# Designing a helical minibinder for Cell death in tomato 1

The surface this binder covers is a patch of strands and adjoining loops on Cell death in tomato 1, a protein from Didymellaceae fungi. A 63-residue minibinder lays two helices across it. Every structure and binding verdict here is computed, and none has been checked by experiment.

Target sequence: MRFTISSLVAAALALTHLATATPLSPRQEALKPFEVTATTYSAPNGRPGSYPWITIRANVTDPNSYTFTSGDTVGTVPAGISGLNCLAQWYPNEYAEGRSYPCDQAEKGHWVMQTLAGDEGSFFGSNFRLRFIHVVEPGQLIQEFRARVEGEALFKAGIDGTTSYSCAGSGSCGASLRNELKPLLVPVTRTV

Starting binder: QMSAEGFHMMFRRLHMRFRMLHKMIKRATSKKEKERLKKELQKAQEADEELVRQYMEFLRRQQ

This is the structural model for those sequences.
């Protein structure tokens, strides 16, 4: 009689249970990139009656869906939620680098756009970064029912750049995300 | 409950803090002081982001 087999079977069942509880880290699936469909920069020429603001405007979409679970409660956020009309404005010679700006209201959370330095620490119409932040909240008043997903992209003019940058004869300057790059795919990470 | 004007004033205070921190980073002469100031700037950025979150919640409640 295999006395130890009964003990080994119990131990094997415990190990089998442990093996079937393979970490669900793969369920922390690689997030799909954000999709930026528009980015514009404009700077005024300073003439009386002109719009006085330097402006960055962008549209971004999160193609990911989210599911939150706590006990028997489930919250969901559908794919395709967009941050529309993300708008940064400042006077010339004001400081916008590092600031946060809201997008238009969205359901199940909100979007934030941050204006950041481009390459070599430059913050200028032909060389800047934008960080897009999707704060995902399915609506339940549960603290864990929250995600913060961010992605950052360089908006730089030049042959290999992401934007066309030009100034009019009047002195106003503008940039836009190049049409052939739309939608711009922005790799993301989840920080909460 | 905070008003729209209250949010405006808080955003303005953060704007002034950002401007001051960036000036101090530019003027700092030691690597350690620059890194300390960059950490303060990161904290200010986190506060700015949190203020935007609060403002978006305020707007939602106005619906």
């Amino acid at each position: 009689m295999r006395f130890t087999i009964s003990s080994l079977v119990a131990a094997a069942l415990a190990l089998t249970h442990l093996a079937t509880a393979t970490p669900l880290s793969p369920r922390q699936e690689a997030l799909k990139p954000f999709e930026v469909t528009a980015t514009t920069y404009s700077a005024p020429n300073g003439r009386p009656g002109s719009y006085p603001w330097i402006t960055i405007r962008a549209n971004v979409t999160d193609p990911n869906s989210y599911t939150f679970t706590s006990g028997d409660t489930v919250g969901t956020v559908p794919a395709g939620i967009s941050g529309l009309n993300c708008l940064a404005q400042w006077y010339p010679n004001e400081y916008a680098e590092g600031r946060s700006y809201p997008c238009d209201q969205a359901e199940k959370g909100h979007w934030v756009m941050q204006t950041l330095a481009g390459d070599e620490g430059s913050f200028f119409g032909s060389n800047f970064r934008l960080r897009f932040i999707h704060v995902v909240e399915p609506g339940q008043l549960i603290q864990e029912f929250r995600a913060r997903v961010e992605g950052e992209a360089l908006f730089k003019a030049g042959i290999d750049g992401t934007t066309s940058y030009s100034c009019a004869g009047s002195g106003s300057c503008g940039a836009s995300l190049r049409n052939e790059l739309k939608p711009l795919l922005v790799p993301v990470t989840r920080t909460v | 409950q905070m008003s729209a004007e209250g949010f405006h004033m808080m955003f303005r205070r953060l704007h002034m803090r950002f401007r001051m921190l960036h000036k101090m980073i530019k003027r700092a002469t030691s690597k350690k002081e620059k890194e300390r100031l960059k950490k303060e700037l990161q904290k200010a950025q986190e506060a700015d982001e949190e203020l935007v979150r609060q403002y978006m919640e305020f707007l939602r409640r106005q619906q």

The binder's first helix starts out against the target's Tyr95 and Glu97 to Arg99, while its second runs past Ser100, Pro102, Gln105 and His110. Each step makes one or more substitutions in the parent, the leading design at that point, and is judged against it.

## Step 1: M56R and R60G

Are M56R and R60G together a gain or a loss for binding?

Prediction: Seemingly a large loss.

In the parent, Met56 rests against the target's Pro102, Gln105 and His110, and Arg60 hydrogen-bonds to the backbone of Gly109. The variant cannot be placed reliably and is dropped. Charge in a close-fitting site or the loss of a long side chain could each be responsible.

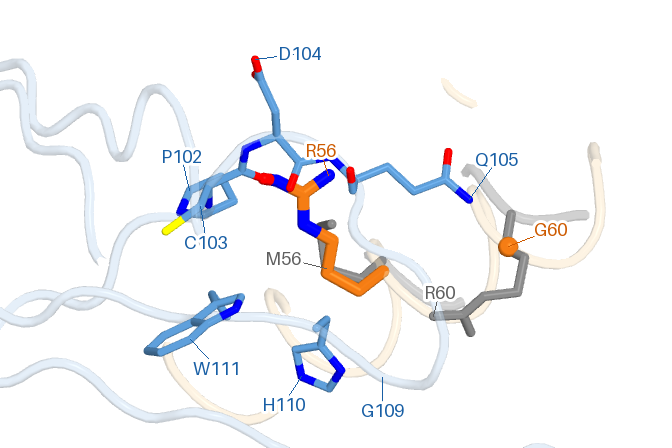
M56R and R60G near the target's Pro102, Gln105, Gly109 and His110, with old side chains gray, new ones orange and target residues blue. In every panel, a dashed line is a polar contact in that particular model; the text counts only contacts that most of the models share.

## Step 2: K26D

Which label fits K26D: beneficial, detrimental or neutral?

Prediction: Beneficial.

Lys26, on the first helix, has no lasting contact with the target, and Asp26 only grazes the target's Tyr95. So faint a contact does little to explain the gain. K26D is carried forward.

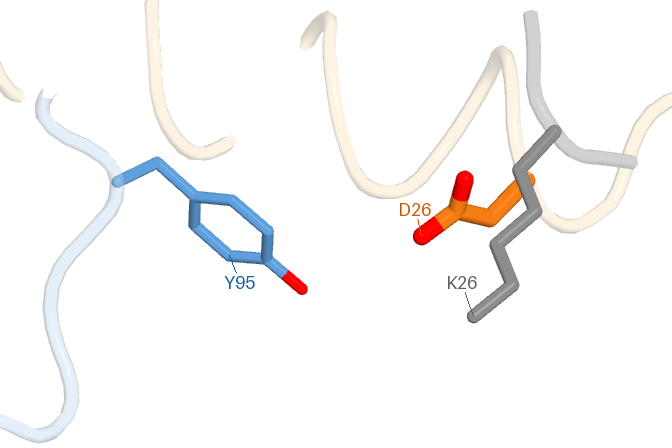
K26D beside the target's Tyr95.

## Step 3: Q63M

How does predicted affinity change with Q63M?

Prediction: It holds about steady.

At the binder's tail, Gln63 hydrogen-bonds to the target's Gln105. Methionine cannot make that bond but leans on the same residue, apparently an even trade. The parent keeps Gln63.

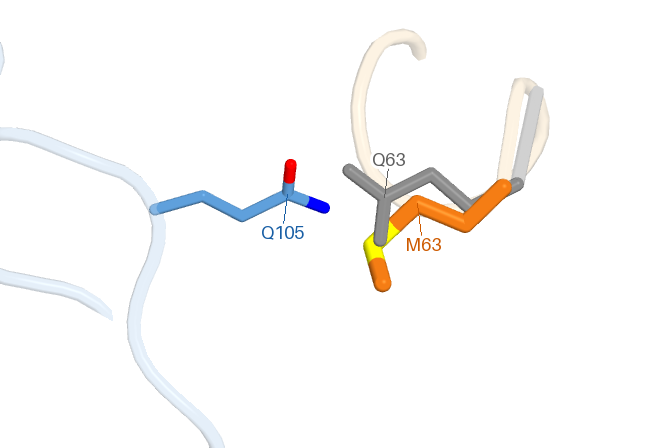
Q63M beside the target's Gln105.

## Step 4: H15R, H22Y and M56P

Is the combination of H15R, H22Y and M56P affinity-enhancing, affinity-reducing or affinity-neutral?

Prediction: Strongly affinity-reducing.

The parent's His15 lies against the target's Arg99. His22 touches Tyr95 and Glu97 and bonds to the Glu97 backbone, while Met56 covers Pro102. No dependable arrangement emerges for the variant, which is discarded. Proline tends to break helices, Arg15 would face a like charge, and tyrosine is bulkier than histidine, so any of them might contribute.

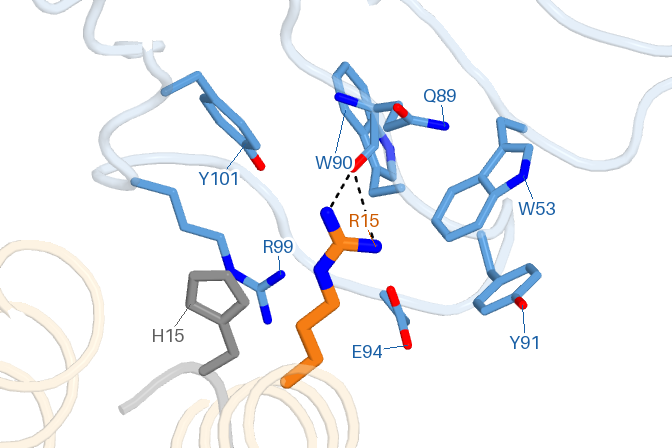
H15R with the target's Tyr91, Glu94, Arg99 and Tyr101 among the residues drawn.

## Step 5: D48M

Tighter or looser binding after D48M?

Prediction: Much looser.

Asp48, on the second helix, hydrogen-bonds to the backbone of the target's Ser100. With methionine there, the complex no longer takes a trustworthy shape. This lone substitution suggests that the strand's exposed backbone needs a polar partner, which methionine cannot supply. Asp48 stays.

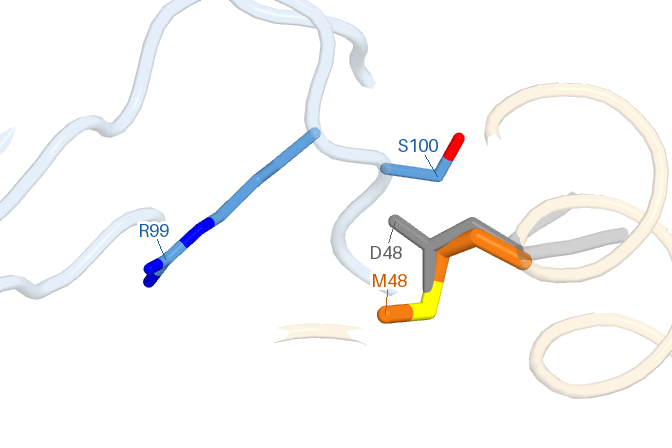
D48M by the target's Arg99 and Ser100, with the variant laid onto the parent's pose.

## Step 6: F18M and R53K

Is there any binding penalty from F18M with R53K?

Prediction: Yes, a clear penalty.

Phe18 covers the target's Gly98 and Arg99, whereas Met18 reaches only Arg99. Lys53 touches His110 as Arg53 does, but brings its positive charge close to the target's Arg146. The binder's Arg19 also loses touch with Tyr95. Thinner coverage and charge repulsion are both plausible causes, and neither substitution is kept.

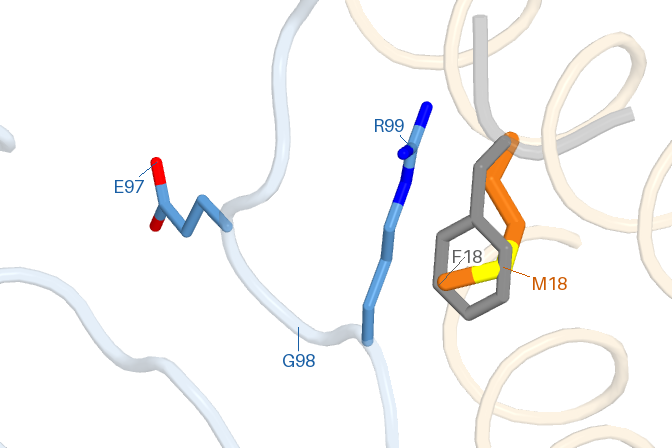
F18M against the target's Glu97, Gly98 and Arg99.

## Step 7: L14Y and R53L

Do L14Y and R53L amount to a gain or a loss for binding?

Prediction: Seemingly a large gain.

Binder position 14 makes no sustained target contact with either side chain. Arg53 meets only His110, but Leu53 settles against the target's His110, Val112 and Val135. The binder's Glu57 gains a hydrogen bond to His110, and Arg60 adds contact with Gln105 and the Ala106 backbone, although His22 lets go of Glu97 and Met56 of Gln105.

A nonpolar side chain meeting the two valines is the likeliest explanation, but a contribution from Tyr14 cannot be excluded. Both substitutions enter the parent.

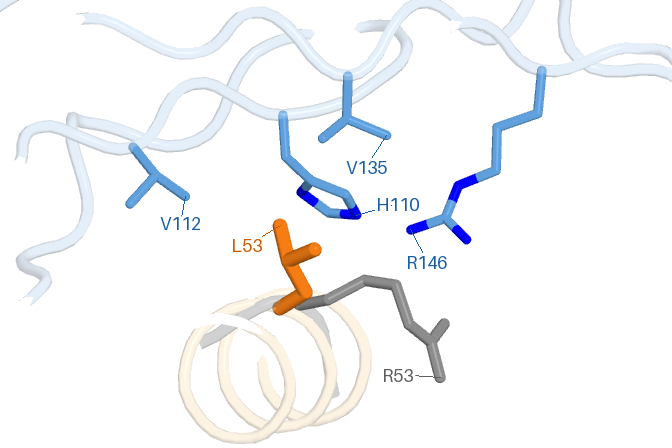
R53L among the target's His110, Val112, Val135 and Arg146.

## Step 8: M10L, R19D and D48E

Are M10L, R19D and D48E together beneficial, detrimental or neutral?

Prediction: Beneficial.

Neither Met10 nor Leu10 engages the target. Asp19 keeps Arg19's contact with the target's Tyr95 and adds a hydrogen bond to its backbone. Glu48 preserves the bond to the Ser100 backbone, in keeping with a need for a polar partner there. The binder's His22 regains Glu97, and Lys23 joins in at Tyr95. A better-seated first helix may account for the gain, though no single substitution can be credited. All three are carried forward.

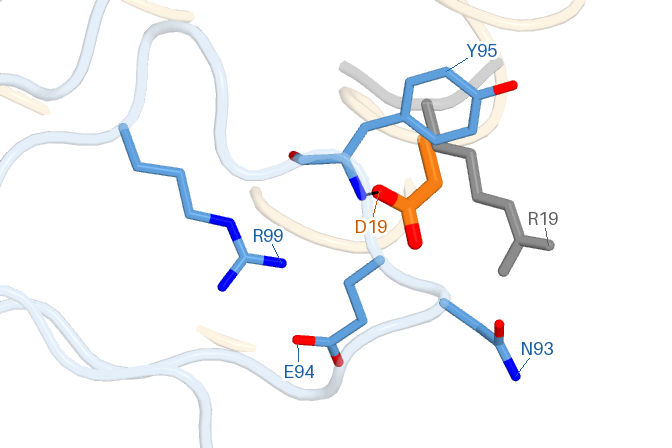
R19D near the target's Asn93, Glu94, Tyr95 and Arg99.

## Step 9: M56A and R60A

What happens to predicted affinity with M56A and R60A?

Prediction: It falls sharply.

Ala56 still touches the target's His110 but misses Pro102. Ala60 gives up Arg60's hold on Gln105 and the backbones of Ala106 and Gly109, and merely brushes Glu137. The binder shifts: Glu48 picks up a bond to Ser100 and Tyr55 meets Pro102, while Asp19 and His22 lose some of their contacts. Alanine suits helices, so the missing side-chain reach is the probable cause. The parent stands.

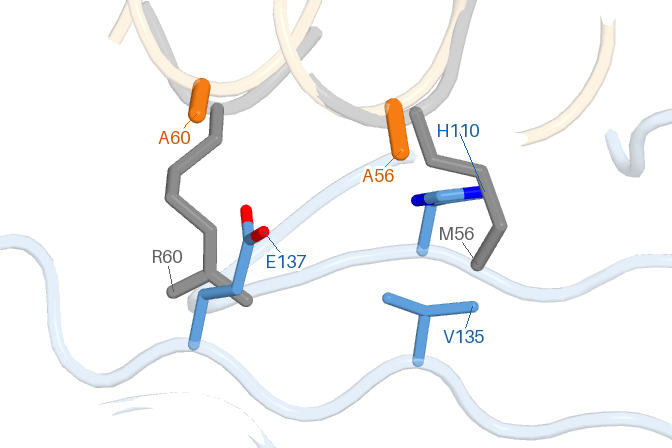
M56A and R60A near the target's His110, Val135 and Glu137, with the old binder laid onto the new pose.

## Step 10: D19N and E57Q

Do D19N and E57Q enhance affinity, reduce it or leave it alone?

Prediction: They are roughly affinity-neutral.

Asn19 reproduces Asp19's contacts with the target's Tyr95, backbone bond included, so that bond apparently needs no charge. Gln57 removes a negative charge near the target's Glu137 and rests on His110. The binder's His15 moves from Arg99 to Glu94, and Phe18 reaches Gly98. These adjustments bring no net advantage and are not adopted.

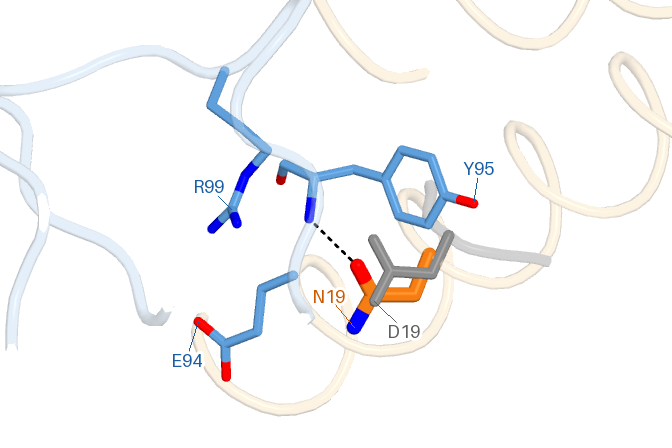
D19N near the target's Glu94, Tyr95 and Arg99.

## Step 11: F18W, H22I and R60Y

Is binding tighter or looser with F18W, H22I and R60Y?

Prediction: Far looser.

The variant finds no convincing seat on the target and is set aside. Tryptophan enlarges the ring lying on the target's Arg99, isoleucine cannot repeat His22's bond to the Glu97 backbone, and tyrosine is unlikely to match Arg60's bonds to Ala106 and Gly109. Their separate effects are unknown.

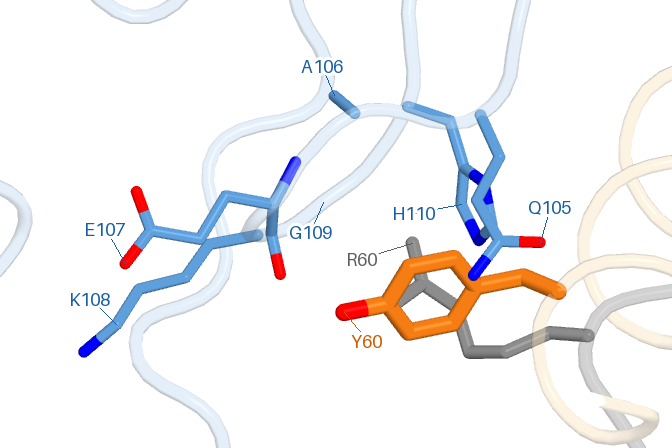
R60Y by the target's Gln105 to His110, with the variant laid onto the parent's pose.

## Step 12: E48Y, E49S and E57D

Do E48Y, E49S and E57D carry a binding penalty?

Prediction: Yes, a heavy one.

In the parent, Glu48 bonds to the target's Ser100 backbone, Glu49 bonds to Gln114 and forms a salt bridge with Arg148, and Glu57 sits near Glu137. The variant's placement is too uncertain to give new contacts. Losing the carboxylate at 48 echoes D48M and makes it a suspect, though serine also shortens the reach at 49. Nothing is kept.

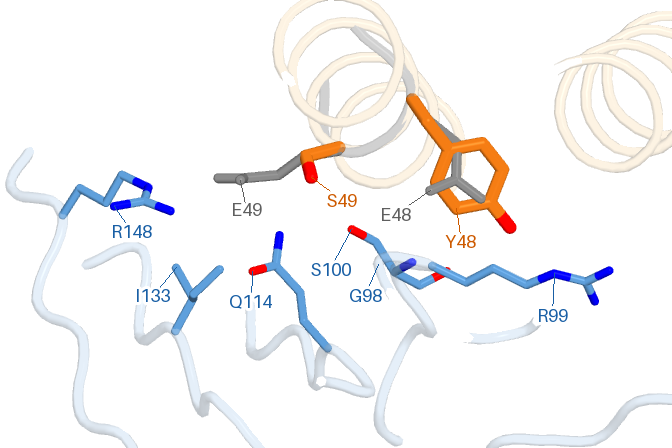
E48Y and E49S near the target's Ser100, Gln114 and Arg148, with the variant laid onto the parent's pose.

## Step 13: H22Y, E48F and L53N

Gain or loss for binding from H22Y, E48F and L53N?

Prediction: Seemingly a severe loss.

No credible bound arrangement is found, and the parent is retained. The substitutions replace His22 at the target's Glu97, remove Glu48's ability to bond to Ser100, and put a polar amide where Leu53 meets Val112 and Val135. The damage may well be shared.

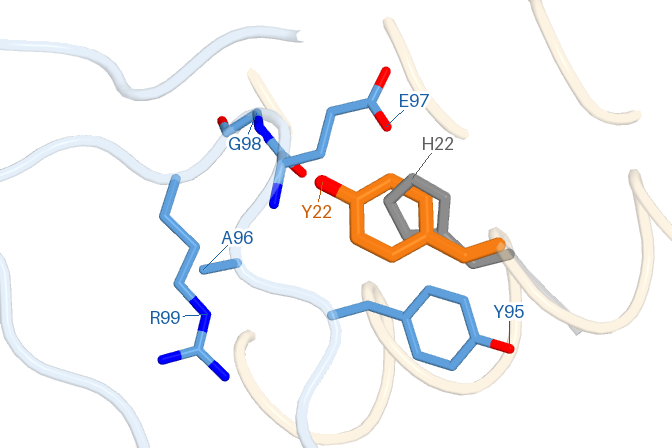
H22Y near the target's Tyr95 to Arg99, with the variant laid onto the parent's pose.

## Step 14: H15N and E49L

Which label suits H15N with E49L: beneficial, detrimental or neutral?

Prediction: Essentially neutral.

Asn15 replaces His15's contact with the target's Arg99 with hydrogen bonds to Glu94 and Arg99. Leu49 gives up Gln114 and Arg148 but nestles against Val112 and Ile133. The binder's Gln45 gains contacts with Gly98 and Gln114, and Phe18 with Gly98, while Asp19 loses its Tyr95 backbone bond. The exchanges appear to cancel, and the parent is unchanged.

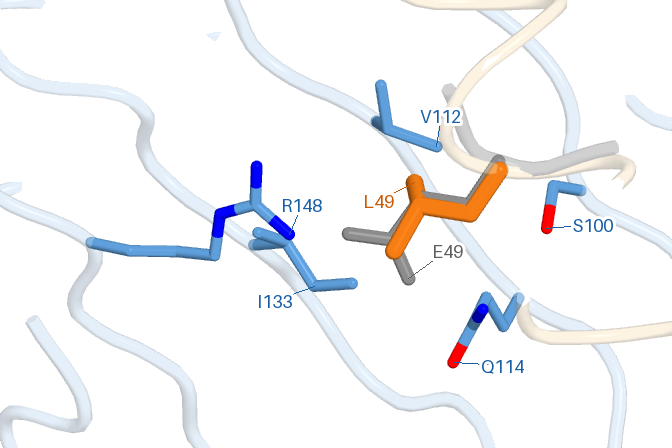
E49L among the target's Ser100, Val112, Gln114, Ile133 and Arg148.

## Step 15: E49M

How does predicted affinity respond to E49M?

Prediction: It stays much the same.

Met49 lies against the target's Ser100 in place of Glu49's links to Gln114 and Arg148. The binder's neighbouring Glu50 takes over the salt bridge, which may cushion the change. Glu49 thus looks replaceable, but it stays.

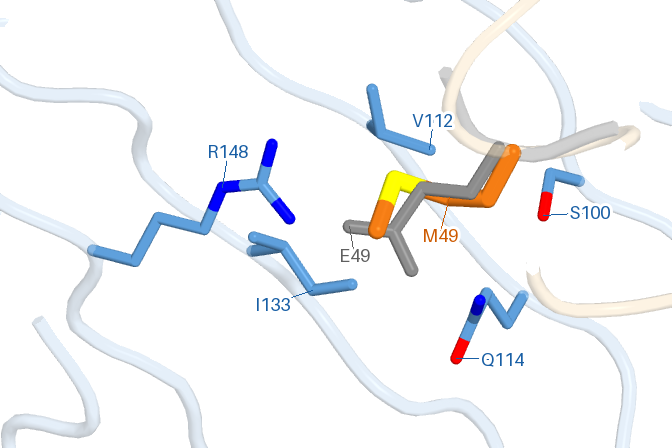
E49M among the target's Ser100, Val112, Gln114, Ile133 and Arg148.

## Step 16: D26E

Is D26E affinity-enhancing, affinity-reducing or affinity-neutral?

Prediction: Close to affinity-neutral.

In the current parent, Asp26 hydrogen-bonds to the target's Tyr95. The longer Glu26 keeps that bond and also presses against the residue, with no evident benefit. Either acid seems to serve, and Asp26 remains.

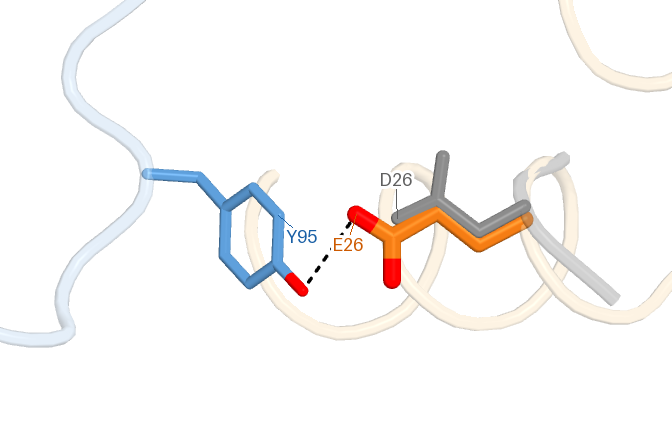
D26E beside the target's Tyr95.

## The resulting design

The best design overall comes from step 8. It carries M10L, L14Y, R19D, K26D, D48E and R53L, has a confidently modelled interface, and is predicted to bind far better than the starting binder.

Final binder: QMSAEGFHMLFRRYHMRFDMLHKMIDRATSKKEKERLKKELQKAQEAEEELVLQYMEFLRRQQ

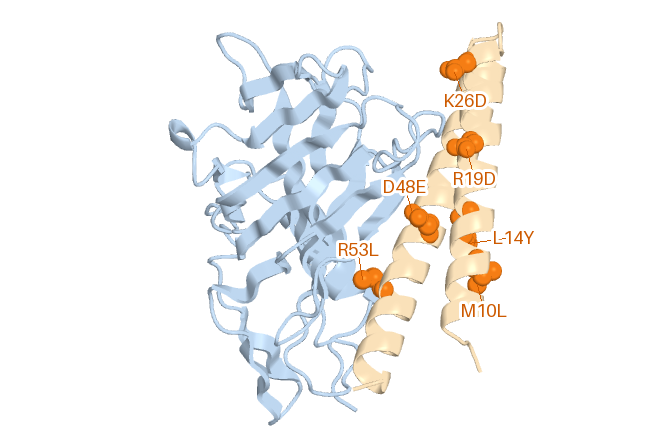
The final complex, with the target pale blue, the binder pale orange and the side chains that differ from the start as orange spheres.

## What this target wants from a binder

On the second helix, the predictions favor an acidic side chain at binder position 48, bonded to the target's Ser100 backbone. Aspartate and glutamate both serve, whereas methionine alone is enough to undo the modelled complex. They also favor nonpolar coverage of the strands: Val52 on Ser100 and Pro102, Leu53 on His110, Val112 and Val135, and Met56 on Pro102 and His110. Arg60 supplies long reach to the backbone of the Ala106 to Gly109 loop.

On the first helix, they favor Phe18 against the target's Arg99, His22 at the Glu97 backbone, and hydrogen-bonding side chains around Tyr95: aspartate or asparagine at 19, and either acid rather than lysine at 26. Binder positions 15, 49, 57 and 63 tolerate some variation.

The predictions argue against hydrophobic or aromatic residues at 48, charged or polar residues at 53, shortening 56 and 60 together, and replacing Phe18 or His22. Apart from D48M, these warnings rest on combined substitutions, so each is less certain for any one position.